Scientist: The target is type II secretion system protein N from Yersinia bercovieri: IKKMMLFSQKRFDDNSKDIVNVIDNNANYPIYTSEVRLVGILEHTDETKSIAILQSNGRQKSYFIHDEISDGTTIVKILTDKIILNKKGSYFLLRIL

The starting antibody Fv, numbered sequentially along each chain, is: VH: QVQLVQSGAEVKKPGSSVKVSCKASGGSLRPYGISWVRQAPGQGLEWMGWILPVYDEANYAQKFQGRVIITADESSNTAYMELNSLKSEDTAVYYCAKADISVKGENLQIHFEALDIWGQGTMVTVSS VL: DIVLTQTPLSLPVSLGDQASISCRSSQSLLDSDGDNSLHWYLQKPGQSPKLLIYKASNRESGVPDRFSGSGSGTDFTLKISRVEAEDLGVYFCSQNIPNNIFTFGAGTKLELK

Structure prediction before any mutation:
């Protein structure tokens, strides 16, 4: 699977749209603490086909970007070795172990 | 909870083809592998192959290679199994079943969990 | 392919009996992650198979605790501590290691004496 970076600076200007929270893939977000572990990532050039594999209670399940993993917590990015979560408006980091 | 609902029973002549559908409800097929398993009357379970719908990748048991085609249509949330060149020995109940996707080993190879949700089965009878 | 051998093929019981079903694999099912990809299913007459036990010893949600699985590597056992009428049917073991090729045991029919 070929990694493709769609590089577009389409600033219709994010500043003019009032502060759009762009997810910074390298930001030092707090670590997501729960019984859920990130055990695998299947990265795809089409981000909507990337899969995060999470383990809870001995069972693994697969999730896509924007899926809800628990009440109020959604996946907002799937990266090579980590995912970024939105828990009720706050961003968290969960790294592959 | 995802449910899998299969198409109705079929009676076919030898040499023809059958295509069985497996429609998911209560959730998307995207996060799963979908297997097809058949059971001849009075016999055990025989795995035929699987599809990984999100990547449109299929794998077939060697016995069925060349005769079976497994597909999925994400827009209709339905998987299909087509078996060609039917013989009387193909008379069986055909099941679809889903497995969660997981990873194994240091290379994070795709692995399927157990087949946890099964369709109701589709009887296919092949007779002259 | 990996062959799974179930014994016995038929197991007559009275209600309330303990039942024990064996599944032996031609190759080890223990992977490098420490899991055994050996699963148990019950097929009641006229029904689809239903998952009971996954990864040798883990009960699927909703499965009564009178069912237990044990074993590792090549030898696996399903036990039913007190057989009830709803437990009657055919039990299959299944495996899908190493490359997601599924195989099934021939089945064990649990039936009333």
């Amino acid at each position: 699977i070929k990694k493709m970076m769609l590089f577009s600076q389409k600033r219709f200007d994010d500043n003019s749209k009032d502060i759009v929270n762009v997810i910074d893939n390298n930001a030092n977000y707090p670590i997501y603490t729960s019984e859920v572990r990130l055990v695998g990532i299947l990265e795809h050039t089409d981000e909507t086909k990337s899969i995060a594999i999470l383990q809870s209670n001995g069972r693994q399940k697969s999730y896509f970007i924007h899926d809800e993993i628990s009440d109020g917590t959604t996946i907002v990015k799937i990266l090579t070795d980590k995912i970024i979560l939105n828990k009720k408006g706050s961003y968290f980091l969960l790294r592959i172990l | 909870q995802v449910q899998l609902v299969q198409s109705g029973a079929e009676v076919k002549k030898p040499g023809s083809s059958v295509k069985v559908s497996c429609k998911a409800s209560g959730g998307s097929l995207r996060p799963y592998g979908i297997s097809w398993v058949r059971q001849a009357p009075g016999q055990g379970l025989e795995w035929m192959g699987w599809i990984l719908p999100v990547y449109d990748e299929a794998n077939y048991a060697q016995k069925f290679q060349g005769r079976v085609i497994i597909t999925a249509d994400e827009s209709s949330n339905t998987a299909y199994m087509e078996l060609n060149s039917l013989k009387s020995e193909d008379t069986a109940v055909y099941y679809c079943a889903k497995a969660d996707i997981s990873v194994k080993g240091e290379n994070l190879q795709i692995h399927f969990e157990a087949l946890d949700i099964w369709g109701q089965g589709t009887m296919v009878t092949v007779s002259s | 392919d990996i062959v799974l051998t179930q014994t016995p093929l038929s197991l007559p019981v009275s209600l309330g009996d303990q039942a024990s079903i064996s599944c032996r694999s031609s190759q080890s099912l223990l992977d490098s992650d420490g899991d055994n990809s050996l699963h148990w299913y019950l097929q009641k007459p006229g029904q689809s198979p239903k998952l009971l036990i996954y990864k040798a010893s883990n009960r699927e949600s909703g499965v009564p605790d009178r069912f237990s699985g044990s074993g590792s590597g090549t030898d696996f056992t399903l036990k039913i501590s007190r057989v009830e009428a709803e437990d009657l049917g055919v039990y299959f073991c299944s495996q899908n290691i190493p490359n997601n090729i599924f195989t099934f045991g021939a089945g064990t029919k649990l039936e009333l004496k």

Colleague: Every structure here is computed, and every outcome comes from comparing predicted interfaces rather than from measurement.

Scientist: The first candidate combines heavy R30I, heavy Y55M and light E60Y. Heavy R30 contacts target T48 and F64, heavy Y55 meets target H44, K49 and I51, and light E60 salt-bridges target R59. Does this hurt or help binding?

Colleague: It is predicted to hurt, so the starting design remains the incumbent. No reliable pose emerges, but removing polar partners for the target may be the cost.

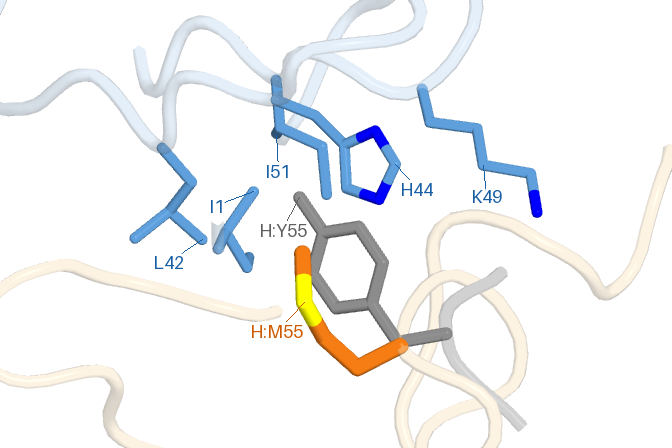
Heavy Y55M, overlaid on the earlier pose near target H44, K49 and I51, with the old side chain gray, the new orange and target residues blue. Each close-up shows one of several predicted models, with close polar atoms joined by dashes; the text goes by what most predictions agree on, which may be fewer bonds.

Scientist: Heavy I101 grazes target residues including I51, heavy S102 rests against target Q60, and heavy D116 salt-bridges target R59. What are heavy I101T, S102D and D116M likely to do to binding?

Colleague: Diminish it, the prediction says, and the incumbent stays. The placement is uncertain, though losing an acid beside target R59 could contribute.

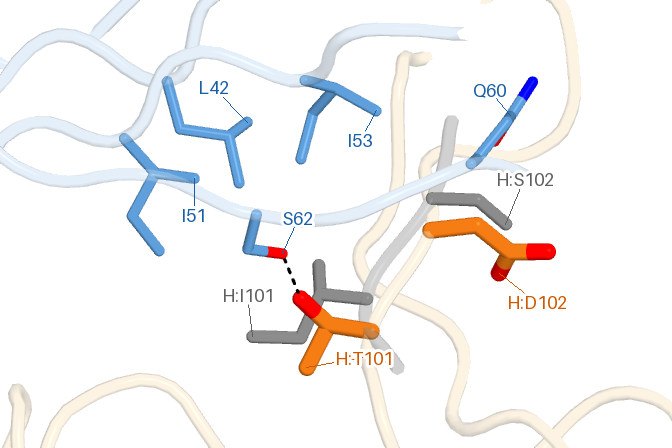
Heavy I101T and S102D near target L42, I51, I53, Q60 and S62.

Scientist: Evaluate heavy L108Q, whose leucine only brushes target V39, L42 and I96: better binder, worse or equivalent?

Colleague: A far better predicted binder, and the new incumbent. The glutamine hydrogen-bonds to the backbone of target V39. Its amide probably satisfies an exposed polar group on that strand, which leucine's side chain cannot do.

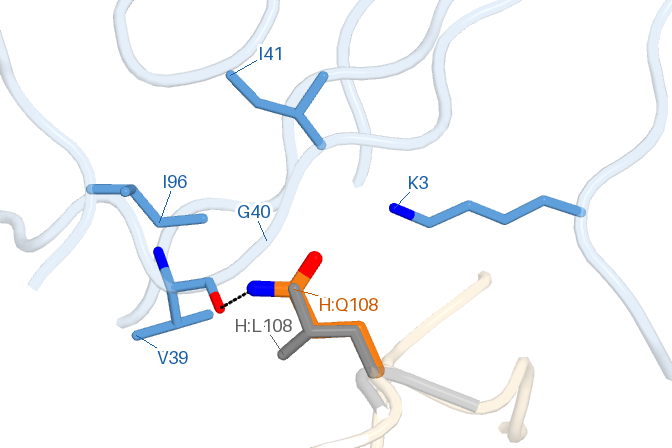
Heavy L108Q near target V39, G40, I41 and I96.

Scientist: Heavy R30 hydrogen-bonds to the target T48 backbone and lies against target F64. Does heavy R30S leave affinity intact?

Colleague: No, predicted affinity drops sharply, and the mutation is discarded. There is no dependable pose, but serine is presumably too short to reach both partners.

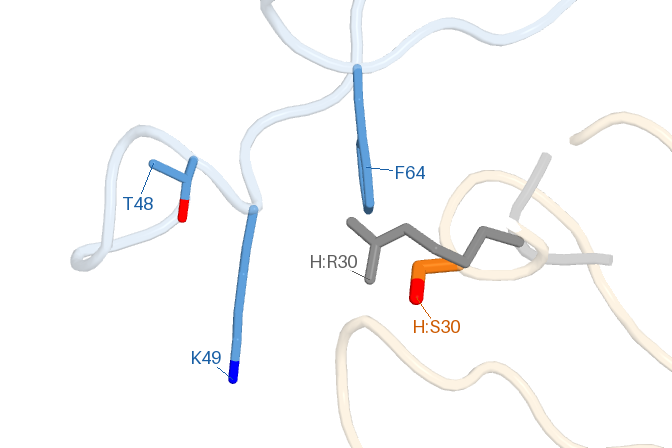
Heavy R30S near target T48, K49 and F64.

Scientist: Do heavy P31H and Y55W hurt or help? The proline contacts target S62 and F64. The tyrosine lies against target H44, K49 and I51, hydrogen-bonding to that lysine's backbone.

Colleague: They help greatly in the prediction, and both join the incumbent. Histidine keeps the proline's partners and adds hydrogen bonds to the side chain and backbone of target S62. Tryptophan keeps the backbone bond while trading packing against target K49 for L42. Heavy V103 and Q108 also settle against target G40. Extra hydrogen bonding and a broader ring may both matter, but their shares cannot be separated.

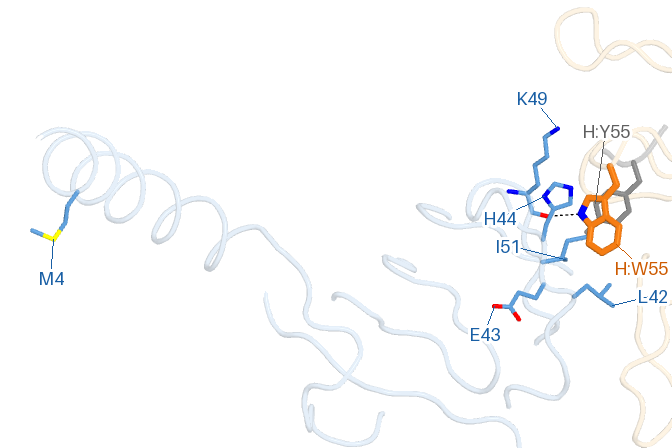
Heavy Y55W near target L42, H44, K49 and I51.

Scientist: What should heavy V54G, D100Y and S102L do to binding? The valine touches target K49 and F64, the aspartate salt-bridges target R59, and the serine meets target Q60.

Colleague: They are expected to diminish it greatly, so the incumbent stands. Glycine scarcely reaches the valine's partners, tyrosine touches target R59 without pairing charges, and leucine still meets target Q60. Heavy E113 picks up a salt bridge to target R59, but heavy R30 and H31 lose hydrogen bonds. Lost packing may loosen that neighboring loop.

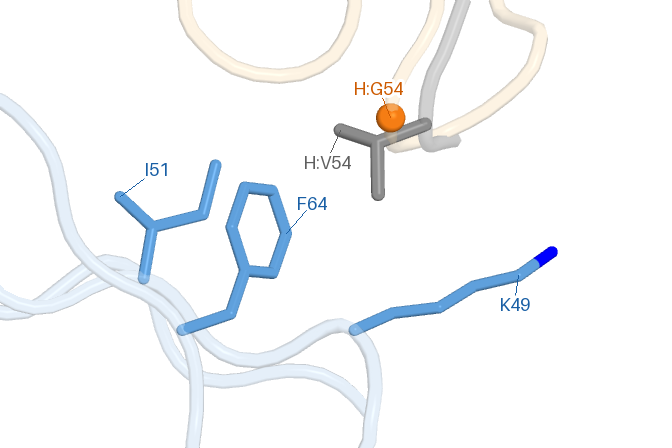
Heavy V54G near target K49, I51 and F64.

Scientist: Light L30 has no stable target contact. Is light L30V better, worse or equivalent?

Colleague: About equivalent as modelled, and not adopted. Valine makes no stable contact either, which probably explains it.

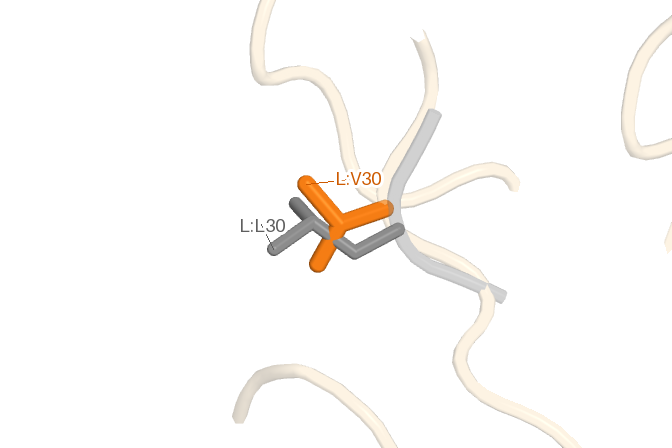
Light L30V, with no target residue close enough to draw.

Scientist: Do heavy V54L and Q108V leave affinity intact? Heavy V54 touches target K49 and F64, while heavy Q108 now meets target G40 and hydrogen-bonds to the target I41 backbone.

Colleague: No, computed affinity falls steeply, and the incumbent stays. The pose is unresolved. Losing the amide is a plausible cause, although leucine might also crowd heavy position 54.

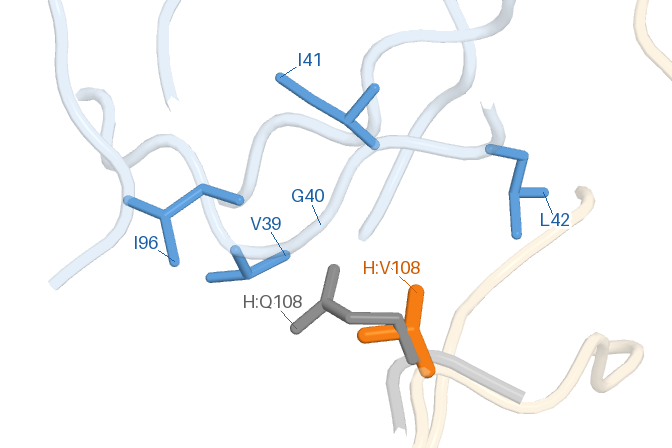
Heavy Q108V near target V39, G40, I41 and I96.

Scientist: Say whether heavy R30V, W55D and V103H hurt or help. The arginine contacts target T48 and F64, the tryptophan target L42, H44, K49 and I51, and the valine target V39, G40, L42, I53 and Q60.

Colleague: They hurt predicted binding badly, and none is kept. No trustworthy pose results, but putting polar groups against a largely hydrophobic surface is probably costly, as is removing the arginine.

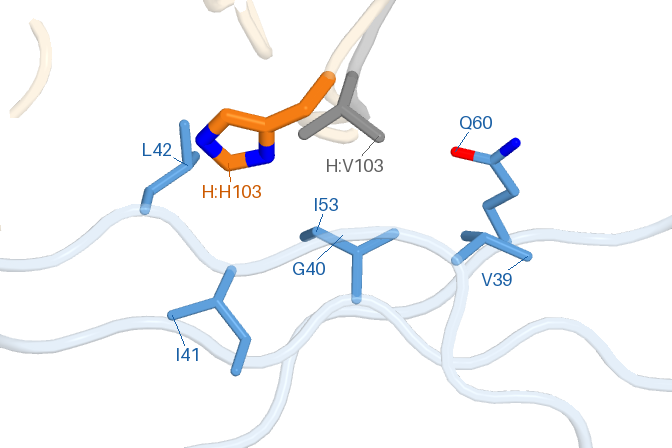
Heavy V103H, overlaid on the earlier pose near target V39, G40, L42, I53 and Q60.

Scientist: What are heavy S28R, S102G and E113S likely to do? Of the old residues, only heavy S102 has a stable contact, with target Q60.

Colleague: Enhance predicted binding, making this candidate the incumbent. Glycine only skims target L42, I53 and Q60, and the other two make no lasting contact. However, heavy I101 now packs against target I51, and light K55 hydrogen-bonds to the target G58 backbone. Glycine may let the loop settle, though the added net positive charge could also matter.

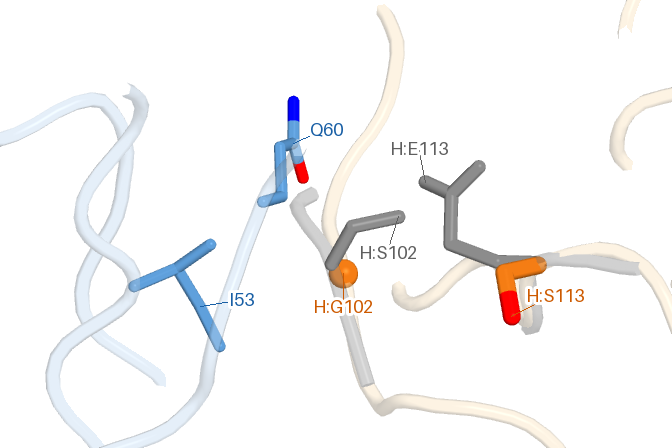
Heavy S102G and E113S, with the old binder overlaid on the new pose and target I53 and Q60 drawn.

Scientist: Evaluate heavy R30S with light Y54F and N99D. The arginine holds target T48 and F64, the tyrosine leans on target R59, and the asparagine has no stable partner.

Colleague: A far worse predicted binder, so the incumbent remains. Phenylalanine still meets target R59 and aspartate stays unengaged, but serine merely grazes target F64. The pose shifts: heavy H31 loses hydrogen bonds to target S62 and gains one to target D67, while heavy V103 leaves target G40. Given its earlier result alone, heavy R30S is the likeliest cause.

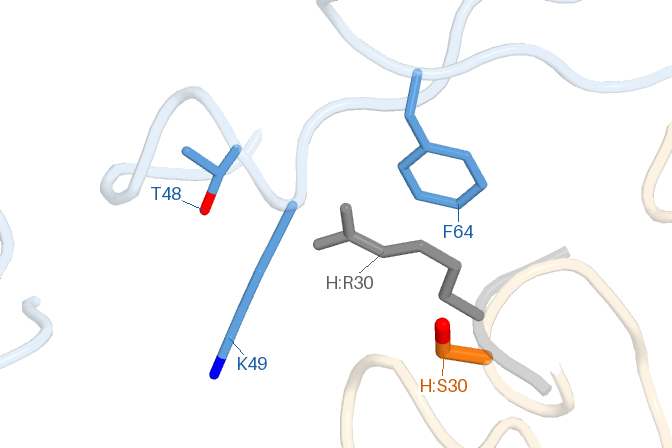
Heavy R30S near target T48, K49 and F64.

Scientist: Does affinity survive heavy I110N with light Y54P and N100L? The isoleucine touches target L42, the tyrosine target R59, and light N100 nothing consistently.

Colleague: Yes, predicted affinity is about the same, and the incumbent stays. Heavy N110 keeps target L42 and adds packing and a hydrogen bond at target F7. Light L100 meets target L6, and heavy D116 salt-bridges target R59. These gains seem offset: proline abandons target R59, heavy V103 leaves target L42, and heavy Q108 and light K55 lose their bonds to the target backbone.

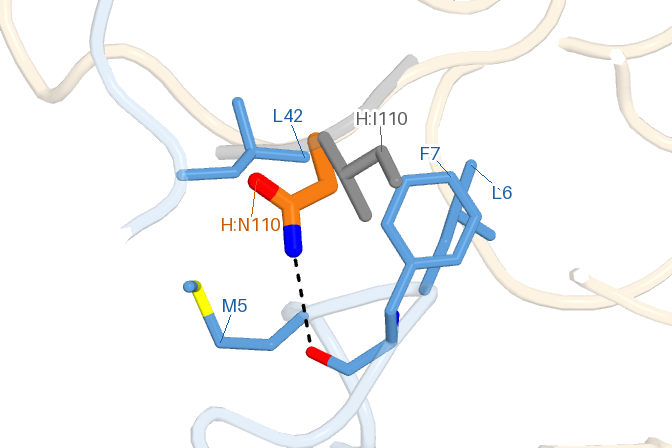
Heavy I110N near target M5, L6, F7 and L42.

Scientist: Light P98 makes no lasting target contact. Does light P98M hurt or help?

Colleague: Neither appreciably, by prediction, probably because methionine is just as unengaged. Proline stays.

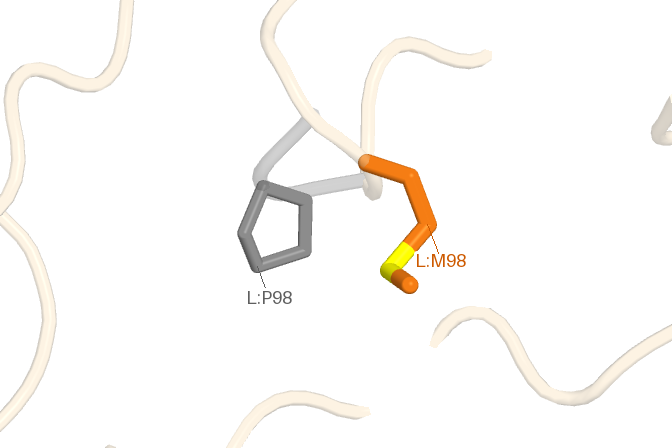
Light P98M, with the old binder overlaid on the new pose and no target residue close enough to draw.

Scientist: What should heavy L52R, G102A and I110F do? The leucine has no stable partner, the glycine skims target L42, I53 and Q60, and the isoleucine touches target L42.

Colleague: Little to predicted binding, so none is adopted. Arginine brushes target L42, phenylalanine packs against it, and alanine meets target Q60. Heavy Q108 loses its bond to target I41, perhaps cancelling any packing gain.

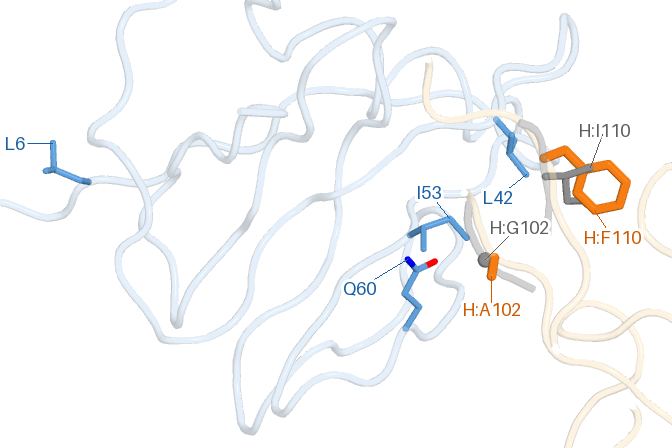
Heavy G102A and I110F near target L6, L42, I53 and Q60.

Scientist: Heavy A58 has no consistent target contact. Is heavy A58T better, worse or equivalent?

Colleague: Roughly equivalent as computed, presumably because threonine finds no partner either. The incumbent is unchanged.

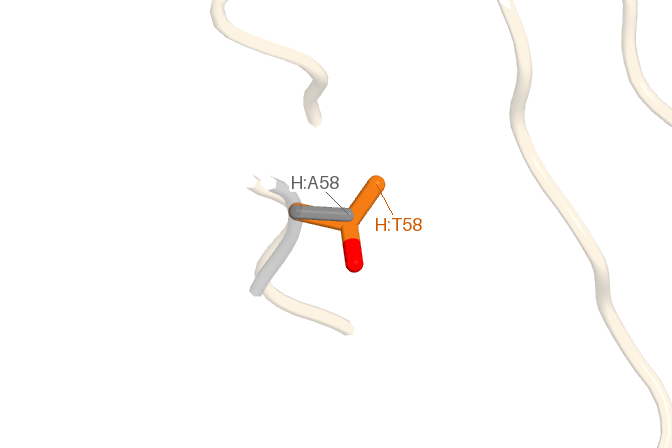
Heavy A58T, with no target residue close enough to draw.

Scientist: Which design is best overall?

Colleague: The one carrying heavy S28R, P31H, Y55W, S102G, L108Q and E113S. It has a confidently modelled interface and is predicted to bind far better than the start: VH: QVQLVQSGAEVKKPGSSVKVSCKASGGRLRHYGISWVRQAPGQGLEWMGWILPVWDEANYAQKFQGRVIITADESSNTAYMELNSLKSEDTAVYYCAKADIGVKGENQQIHFSALDIWGQGTMVTVSS VL: DIVLTQTPLSLPVSLGDQASISCRSSQSLLDSDGDNSLHWYLQKPGQSPKLLIYKASNRESGVPDRFSGSGSGTDFTLKISRVEAEDLGVYFCSQNIPNNIFTFGAGTKLELK

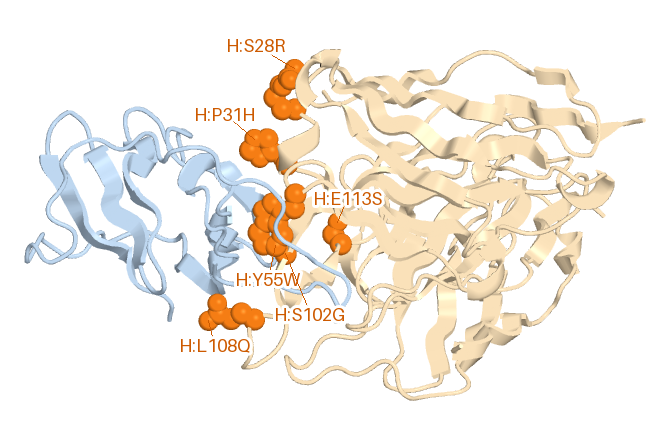
The final complex, with the target pale blue, the binder pale orange and side chains that differ from the start as orange spheres.

Scientist: What does this target want from a binder?

Colleague: The predictions favor hydrogen bonds to its backbone around a hydrophobic contact patch. The clearest cases, each isolated by a single mutation, are glutamine at heavy 108, beside the target V39 to I41 strand, and arginine at heavy 30, spanning target T48 and F64.

Combined mutations suggest histidine at heavy 31 for target S62, tryptophan at heavy 55 over target L42 and I51, valines at heavy 54 and 103 for packing, and a small residue at heavy 102. Light Y54 and E60 flank target R59, though the tyrosine appears replaceable when other contacts compensate.

The predictions disfavor shortening heavy R30, and combinations that remove the heavy Q108 amide, strip hydrophobic packing or take acids away from target R59. Single mutations away from the interface change little, and new contacts seem to bring little when they displace existing ones.